Biochemist: What is the target, and where does the binder sit on it?

Structural biologist: It is the preprotein translocase subunit SecB from Eubacteriales. A 92-residue minibinder lays a strand along the edge of its sheet, beside its helices.

Biochemist: Here is the target sequence: MKKQVVAHKVQLLDVFIEKINCQRVADFQSGIPYDVVFSVKAKTINNNLAYGYFRIKILFDKEPKIFNLDITVRGEFKCEKTTNRTELKRFVEQQGLPLLLPWARQAVASLTLSMGLPPLLLPLIDVFATIRSNEPVKEESKGSKG

And the starting binder: NNPPEPLILFMKGDIPDETLKRFVELLASLSPEAKKVVEEAEKKGADLEDILEKAQKKVMKSSPEVKRKYKEVEKELRKVGIIFLGPEDLQQ

Co-folded model of the target and the binder:
């Protein structure tokens, strides 16, 4: 009997921080607003291997700008069975955020702490429901009455 | 009372610089204030994604007419993998 436990065909291996640009700019002040820019990119190597790059930047619009932070995490996504490059790329682009975010979250908290600042925790990045709700949804057109 | 920031810009996929520049110009065309923000950020040498983010923030603080025009731009942004998440989208 085959078990229904099927590991996802694409596995995340070998995750590390590829790049850190980090600079403490001013002493901590609470209440300074910031924005977050993050991205996921996929680079397919072949039908079985792609790299996912998760990048996060913290932006301060107003003075004082407490710090600069720009981090890229790379994940190796590997499929034992051959798939096509388009499908693998799509998987990495769709799943790279939830899969690589924990590494970025840990790095952001650790780096801010190392700069003598309170660890920056990124609660808003955990709102996957919000991101999913922005995807296209098949809606039946209504108004065909009669 | 304003629930806050942060504004989140999510970029899915590898978006060419010329595409980012096109949308920066589209946002700048929506209001004089957005255009000014873009020009100031360009003078400071900001990255294209930073400029795009600043322009969108200015547009969202604009008149309802400007925000209505933005909704069409937002649809095009999503098609290329550029997604802005503001306070309204983050469900406080």
């Amino acid at each position: 009997m085959k078990k229904q436990v099927v590991a996802h065909k694409v596995q995340l291996l070998d995750v590390f921080i590829e790049k850190i640009n980090c600079q403490r700019v001013a002493d901590f002040q609470s209440g300074i607003p910031y924005d977050v820019v993050f991205s996921v990119k996929a680079k397919t190597i072949n039908n079985n291997l792609a790299y996912g790059y998760f990048r996060i930047k913290i932006l301060f619009d107003k003075e004082p700008k407490i710090f600069n932070l720009d981090i890229t995490v790379r994940g190796e996504f590997k499929c034992e069975k051959t798939t096509n490059r388009t499908e693998l790329k799509r998987f990495v682009e769709q799943q790279g955020l939830p899969l690589l975010l924990p590494w970025a979250r840990q790095a952001v908290a650790s780096l801010t702490l190392s700069m003598g600042l309170p660890p920056l925790l990124l609660p808003l990045i955990d709102v996957f429901a919000t991101i999913r709700s922005n995807e296209p949804v098949k809606e039946e057109s209504k108004g065909s009455k009669g | 009372n304003n629930p806050p920031e942060p504004l989140i810009l999510f970029m899915k996929g590898d978006i060419p610089d010329e595409t980012l520049k096109r949308f920066v110009e589209l946002l700048a065309s929506l209001s004089p204030e957005a255009k000014k923000v873009v020009e100031e950020a360009e003078k400071k040498g900001a990255d294209l994604e930073d400029i795009l983010e600043k322009a969108q923030k200015k547009v969202m603080k604009s008149s309802p007419e400007v925000k209505r025009k933005y909704k069409e731009v937002e649809k095009e942004l999503r098609k290329v993998g550029i997604i802005f998440l503001g306070p309204e989208d983050l469900q406080q």

How are the mutants judged?

Structural biologist: Structures and outcomes alike are computed rather than measured, by comparing predicted interfaces. Each mutant is made from the running best and ranked against it.

Biochemist: Take L9S. The binder's L9, in its first strand, makes backbone hydrogen bonds with target V36 and F38 and rests against V37.

Structural biologist: It scores far below the start, with no reliable placement on the target. Serine has the same backbone groups, so the likely loss is leucine's hydrophobic cover over target V37.

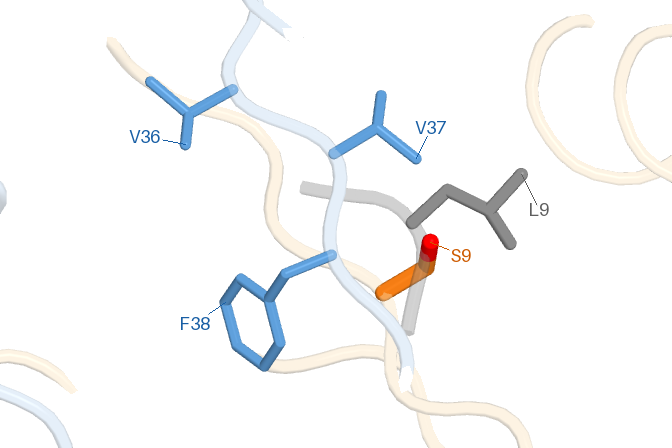
L9S beside target V36, V37 and F38, with the old side chain gray, the new one orange and target residues blue. Dashes in these pictures mark polar contacts in a single prediction; the text follows the consensus of the predictions, so the two can differ.

Biochemist: What about I8Y+D89S? I8 lies against target F38 and L124, while D89, in a loop, has no consistent partner.

Structural biologist: Predicted binding is greatly reduced, and the complex becomes uncertain. Tyrosine may be too bulky there, but the swaps aren't separated.

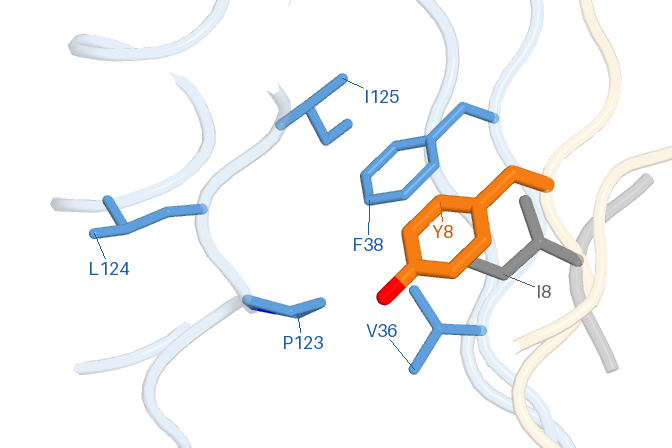
I8Y among target V36, F38, L124 and I125.

Biochemist: And F10M+D47F? F10 touches target F38, S39, V40 and L97, and loop residue D47 forms a salt bridge with target K57.

Structural biologist: It ranks far lower, without a dependable binding mode. Flexible methionine might fill the space poorly, and phenylalanine cannot keep the salt bridge. Either could matter.

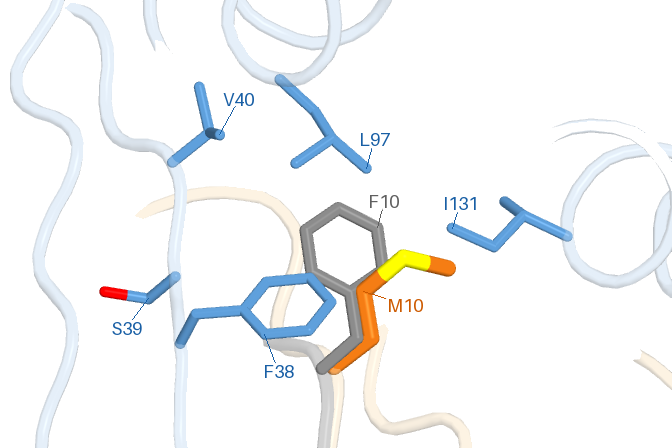
F10M laid onto the earlier pose, near target F38, V40 and L97.

Biochemist: I83L+L85R changes the second strand, where I83 grazes target N134 and L85 grazes T130 and I131.

Structural biologist: The pair is predicted to be severely damaging, and no clear docking emerges. Such light contacts don't explain that; the binder's own fold may suffer.

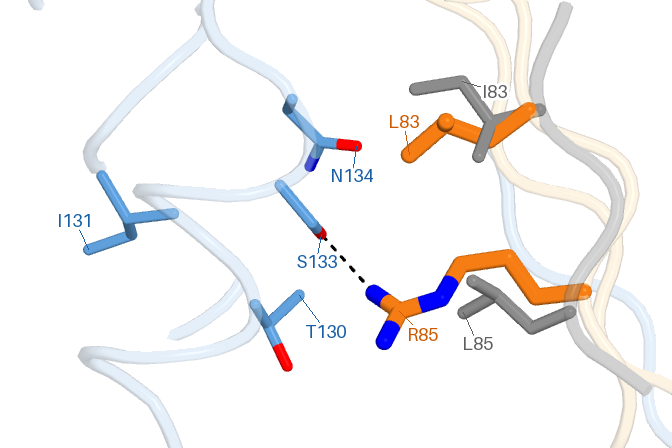
I83L+L85R near target T130, I131 and N134.

Biochemist: L7G removes a side chain just before the first strand. L7 leans on target D35, and its backbone hydrogen-bonds to D35 and V36.

Structural biologist: That scores above the start and becomes the running best. Glycine keeps those hydrogen bonds and gives up only the packing. A greasy leucine was probably a poor neighbour for a charged aspartate.

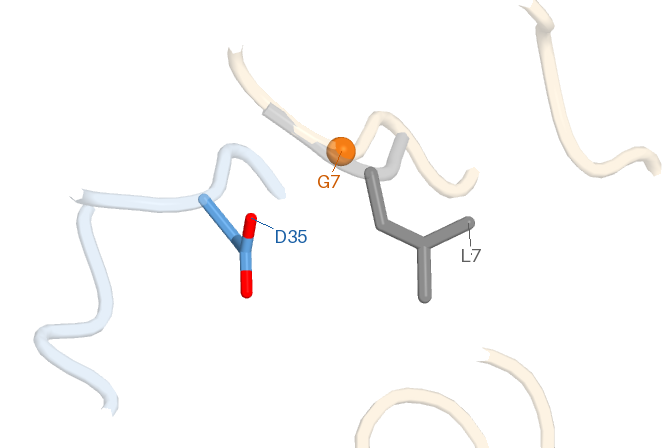
L7G next to target D35.

Biochemist: With G7 in place, what does R78L do? R78, in the fourth helix, rests against target N134.

Structural biologist: It ranks far lower, and the binder's position becomes unclear. Leucine probably suits that polar neighbour less than a long, charged side chain does.

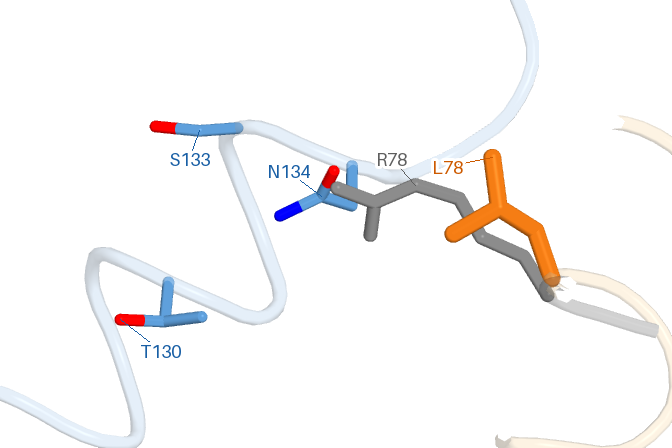
R78L near target T130, S133 and N134.

Biochemist: M11V+Q91Y? M11 pairs its backbone with target F38 and V40 and touches S39. Loop residue Q91 has no regular contact.

Structural biologist: Predicted binding is sharply reduced, with no trustworthy complex. Valine usually suits strands, so methionine's reach may be missed, though the tyrosine could also be responsible.

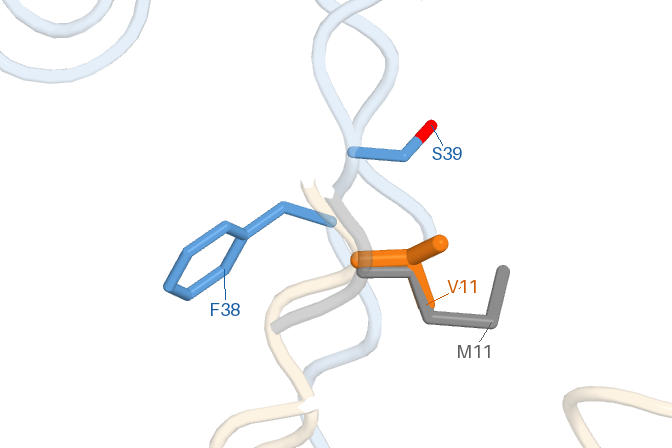
M11V beside target F38 and S39.

Biochemist: How about D89V alone? In the running best, D89 just brushes target T130.

Structural biologist: It scores below the running best. V89 finds no lasting partner and the binder shifts: G7 gains a backbone hydrogen bond with target Y34, while E49 loses its salt bridge to target R55. The cost may therefore be indirect.

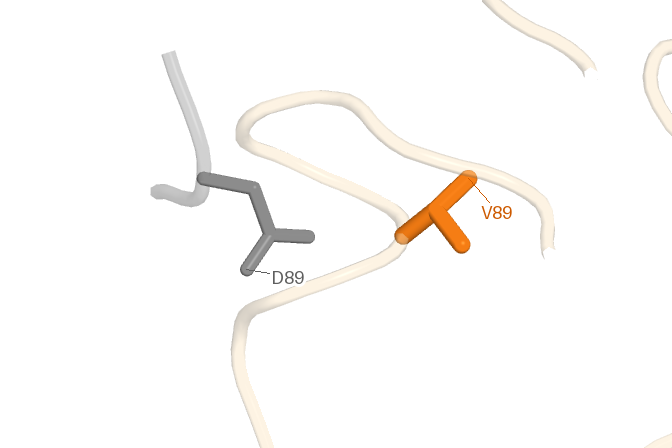
D89V with the old binder laid onto the new pose and no target residue close enough to draw.

Biochemist: L9H+L90V replaces the leucine over target V37 and a loop leucine that skims target I125.

Structural biologist: This mutant ranks far lower and cannot be placed reliably. Polar histidine may cover the valine poorly, as proposed for serine, although L90V could contribute.

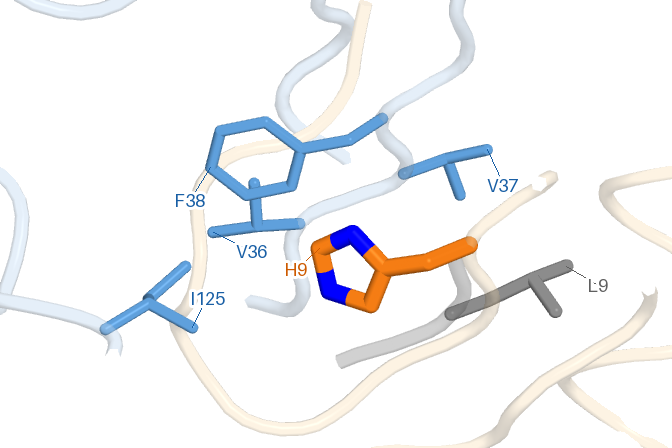
L9H laid onto the earlier pose, with target V36, V37 and F38.

Biochemist: And R78K+Q91S, changing the arginine against target N134 and the unengaged glutamine?

Structural biologist: It is predicted to be tolerated, ranking about level, and isn't carried forward. K78 only grazes target N134 and P136, while binder I8 and L90 gain contact with target V127, and L85 with target I131. Set beside R78L, this suggests position 78 prefers a long, positive side chain.

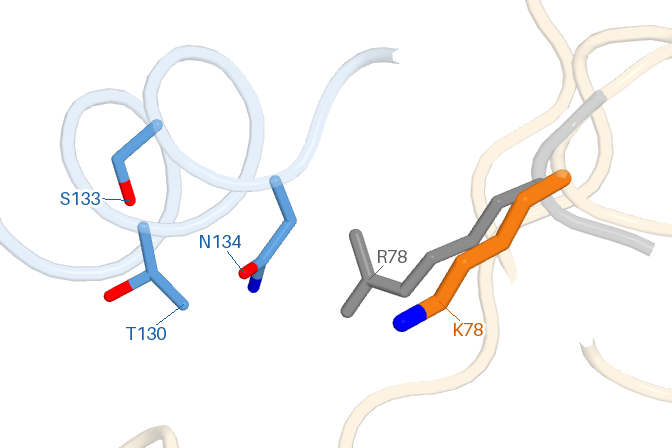
R78K near target T130, S133 and N134.

Biochemist: L9Y puts an aromatic ring where leucine meets target V37.

Structural biologist: That is predicted to be highly damaging, leaving no convincing arrangement. Serine, histidine and tyrosine differ in size but all bring polar groups, so the position seems to need leucine's aliphatic shape.

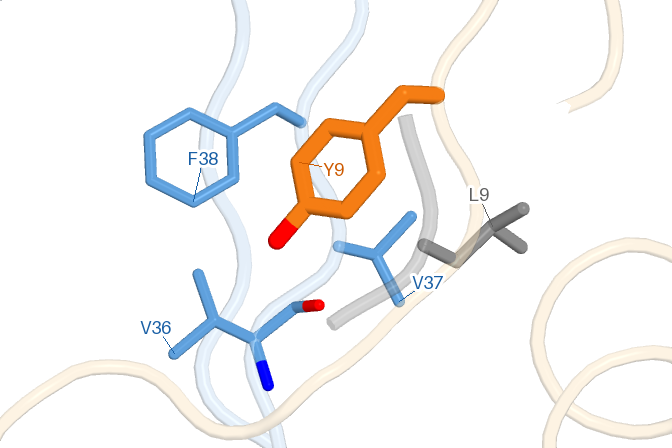
L9Y laid onto the earlier pose, beside target V36, V37 and F38.

Biochemist: D14E lengthens a loop aspartate that lies against target K41 and forms a salt bridge with it.

Structural biologist: It scores far below the running best, with the docking unresolved. The charge is unchanged, so the contacts don't explain it. Perhaps the loop depends on aspartate's shorter geometry.

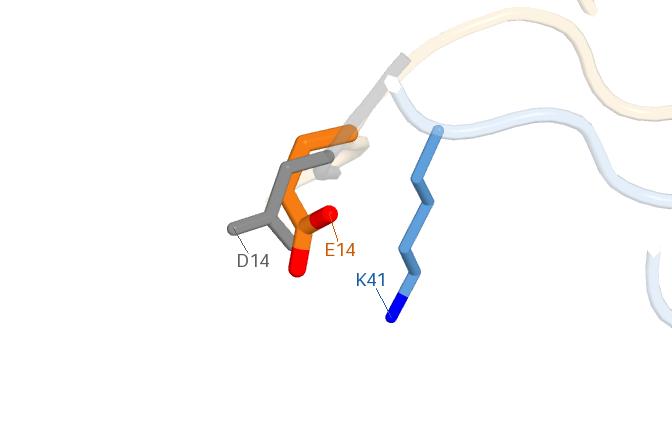
D14E next to target K41.

Biochemist: P4D+F10Q? P4, in the opening loop, touches target G31 and P33. F10 here contacts target F38, S39, V40, L97 and I131.

Structural biologist: Predicted binding is heavily reduced, and no firm placement remains. Glutamine would bring an amide into a largely hydrophobic patch, and losing proline might loosen the loop.

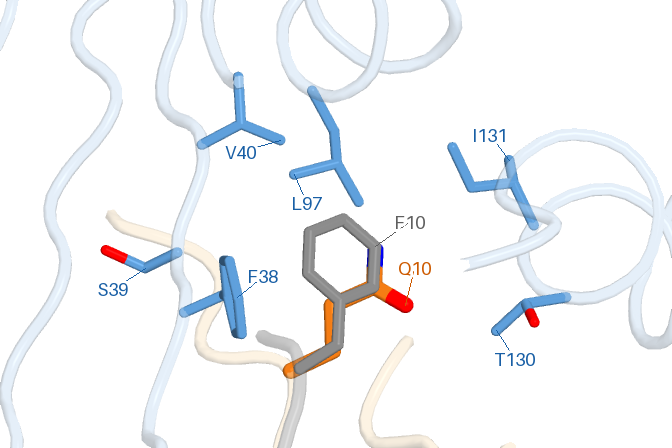
F10Q laid onto the earlier pose, among target F38, V40, L97 and I131.

Biochemist: L9Y+L85S changes the leucines against target V37 and T130, respectively.

Structural biologist: It ranks far lower, again without a credible complex. L9Y did that alone, so this says little about L85S.

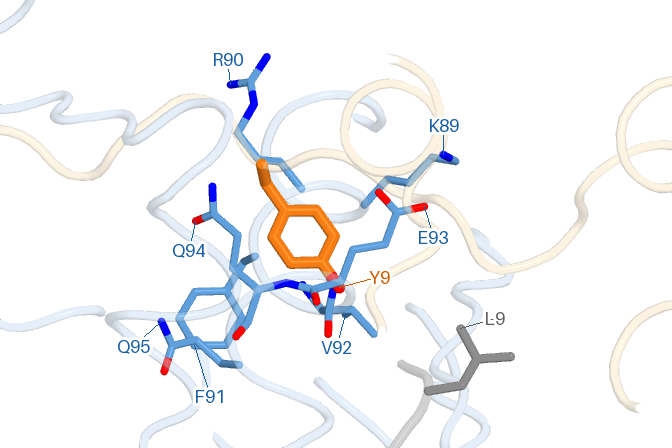
L9Y with target residues K89 through Q95.

Biochemist: What of G7N+F10I? G7 holds target D35 and V36 through its backbone, and F10 sits in the patch around target F38 and L97.

Structural biologist: Predicted binding is greatly improved, making this the running best. N7 keeps the backbone bonds, lies against target D35 and adds a side-chain hydrogen bond to it. I10 retains target F38 and L97, while binder K12 moves from target E93 to V40. Asparagine plausibly suits the aspartate, and isoleucine is both hydrophobic and strand-friendly, but neither can be credited alone.

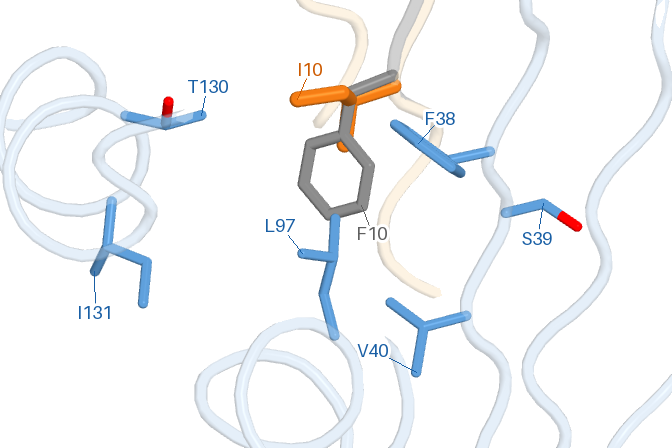
F10I among target F38, V40, L97 and I131.

Biochemist: D50E+E53L is in the third helix. D50 bridges to target K57 and touches L59, while E53 contacts target L59 and the like-charged D35.

Structural biologist: The pair is predicted to be advantageous and joins the running best. E50 keeps target L59 but loses the salt bridge, and L53 rests on target D35. Binder E49 gains contact with target V37, and N7 loses its packing against D35. Relief of charge repulsion is a plausible reason, though the swaps aren't isolated.

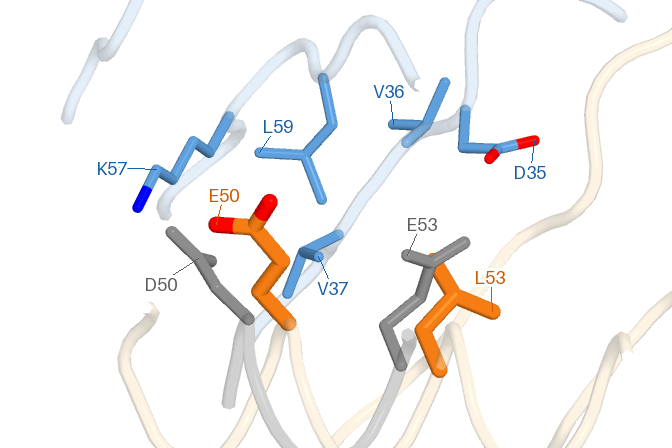
D50E+E53L near target D35, V37, K57 and L59.

Biochemist: And G13V+E49W? Loop residue G13 pairs its backbone with target V40. E49, in the third helix, touches target V37 and bridges to R55.

Structural biologist: It scores far below the running best. V13 loses the backbone bond and merely skims target V40 and E93. W49 lies across target V37, S39 and R55, without the salt bridge. Binder K12 leaves target V40, though R78 gains a hydrogen bond to target N134. Frayed strand pairing, the lost charge pair or both could account for it.

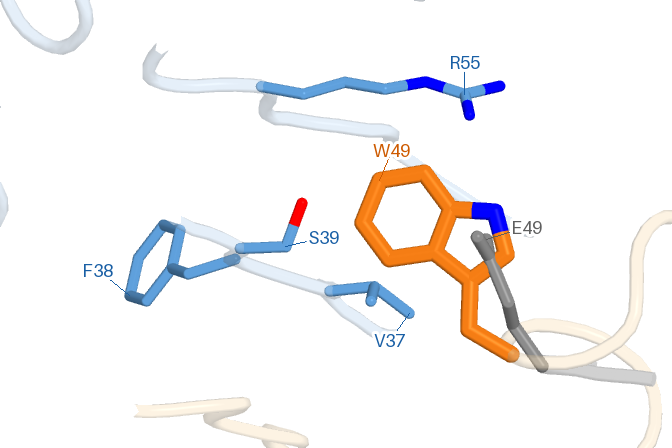
E49W beside target V37, S39 and R55.

Biochemist: Which design ranks highest overall?

Structural biologist: The one carrying L7N+F10I+D50E+E53L relative to the start. It scores far above the start, with a confidently predicted interface.

Its sequence is: NNPPEPNILIMKGDIPDETLKRFVELLASLSPEAKKVVEEAEKKGADLEEILLKAQKKVMKSSPEVKRKYKEVEKELRKVGIIFLGPEDLQQ

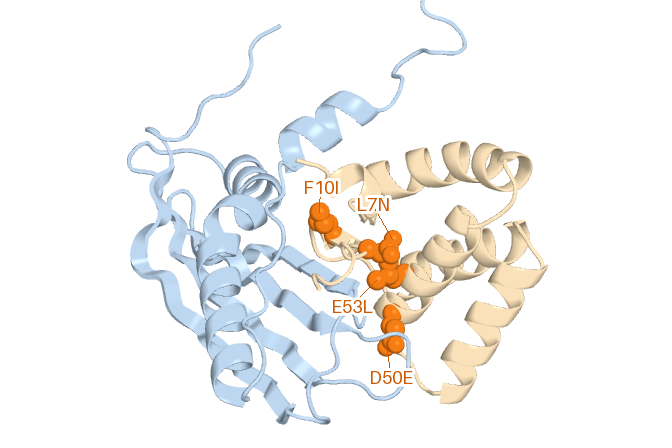
The whole final complex, target pale blue and binder pale orange, with side chains that differ from the start as orange spheres.

Biochemist: So what does this target want from a binder?

Structural biologist: The predictions favor backbone pairing from binder positions 7 to 13 along target V36 to V40. That stretch does best with leucine at 9 over target V37, isoleucines at 8 and 10 against target F38, and M11 and G13 retained. Near target D35, they favor asparagine or glycine over leucine at 7, and uncharged leucine at 53 alongside E50. Several of these preferences rest on paired swaps.

Around the strand, they favor keeping binder D14, D47 and E49 opposite target K41, K57 and R55, binder K54 and K57 near target D61, a long positive residue at 78 and aspartate at 89. They disfavor polar or aromatic replacements at 9, leucine at 78 and even the small extension to glutamate at 14.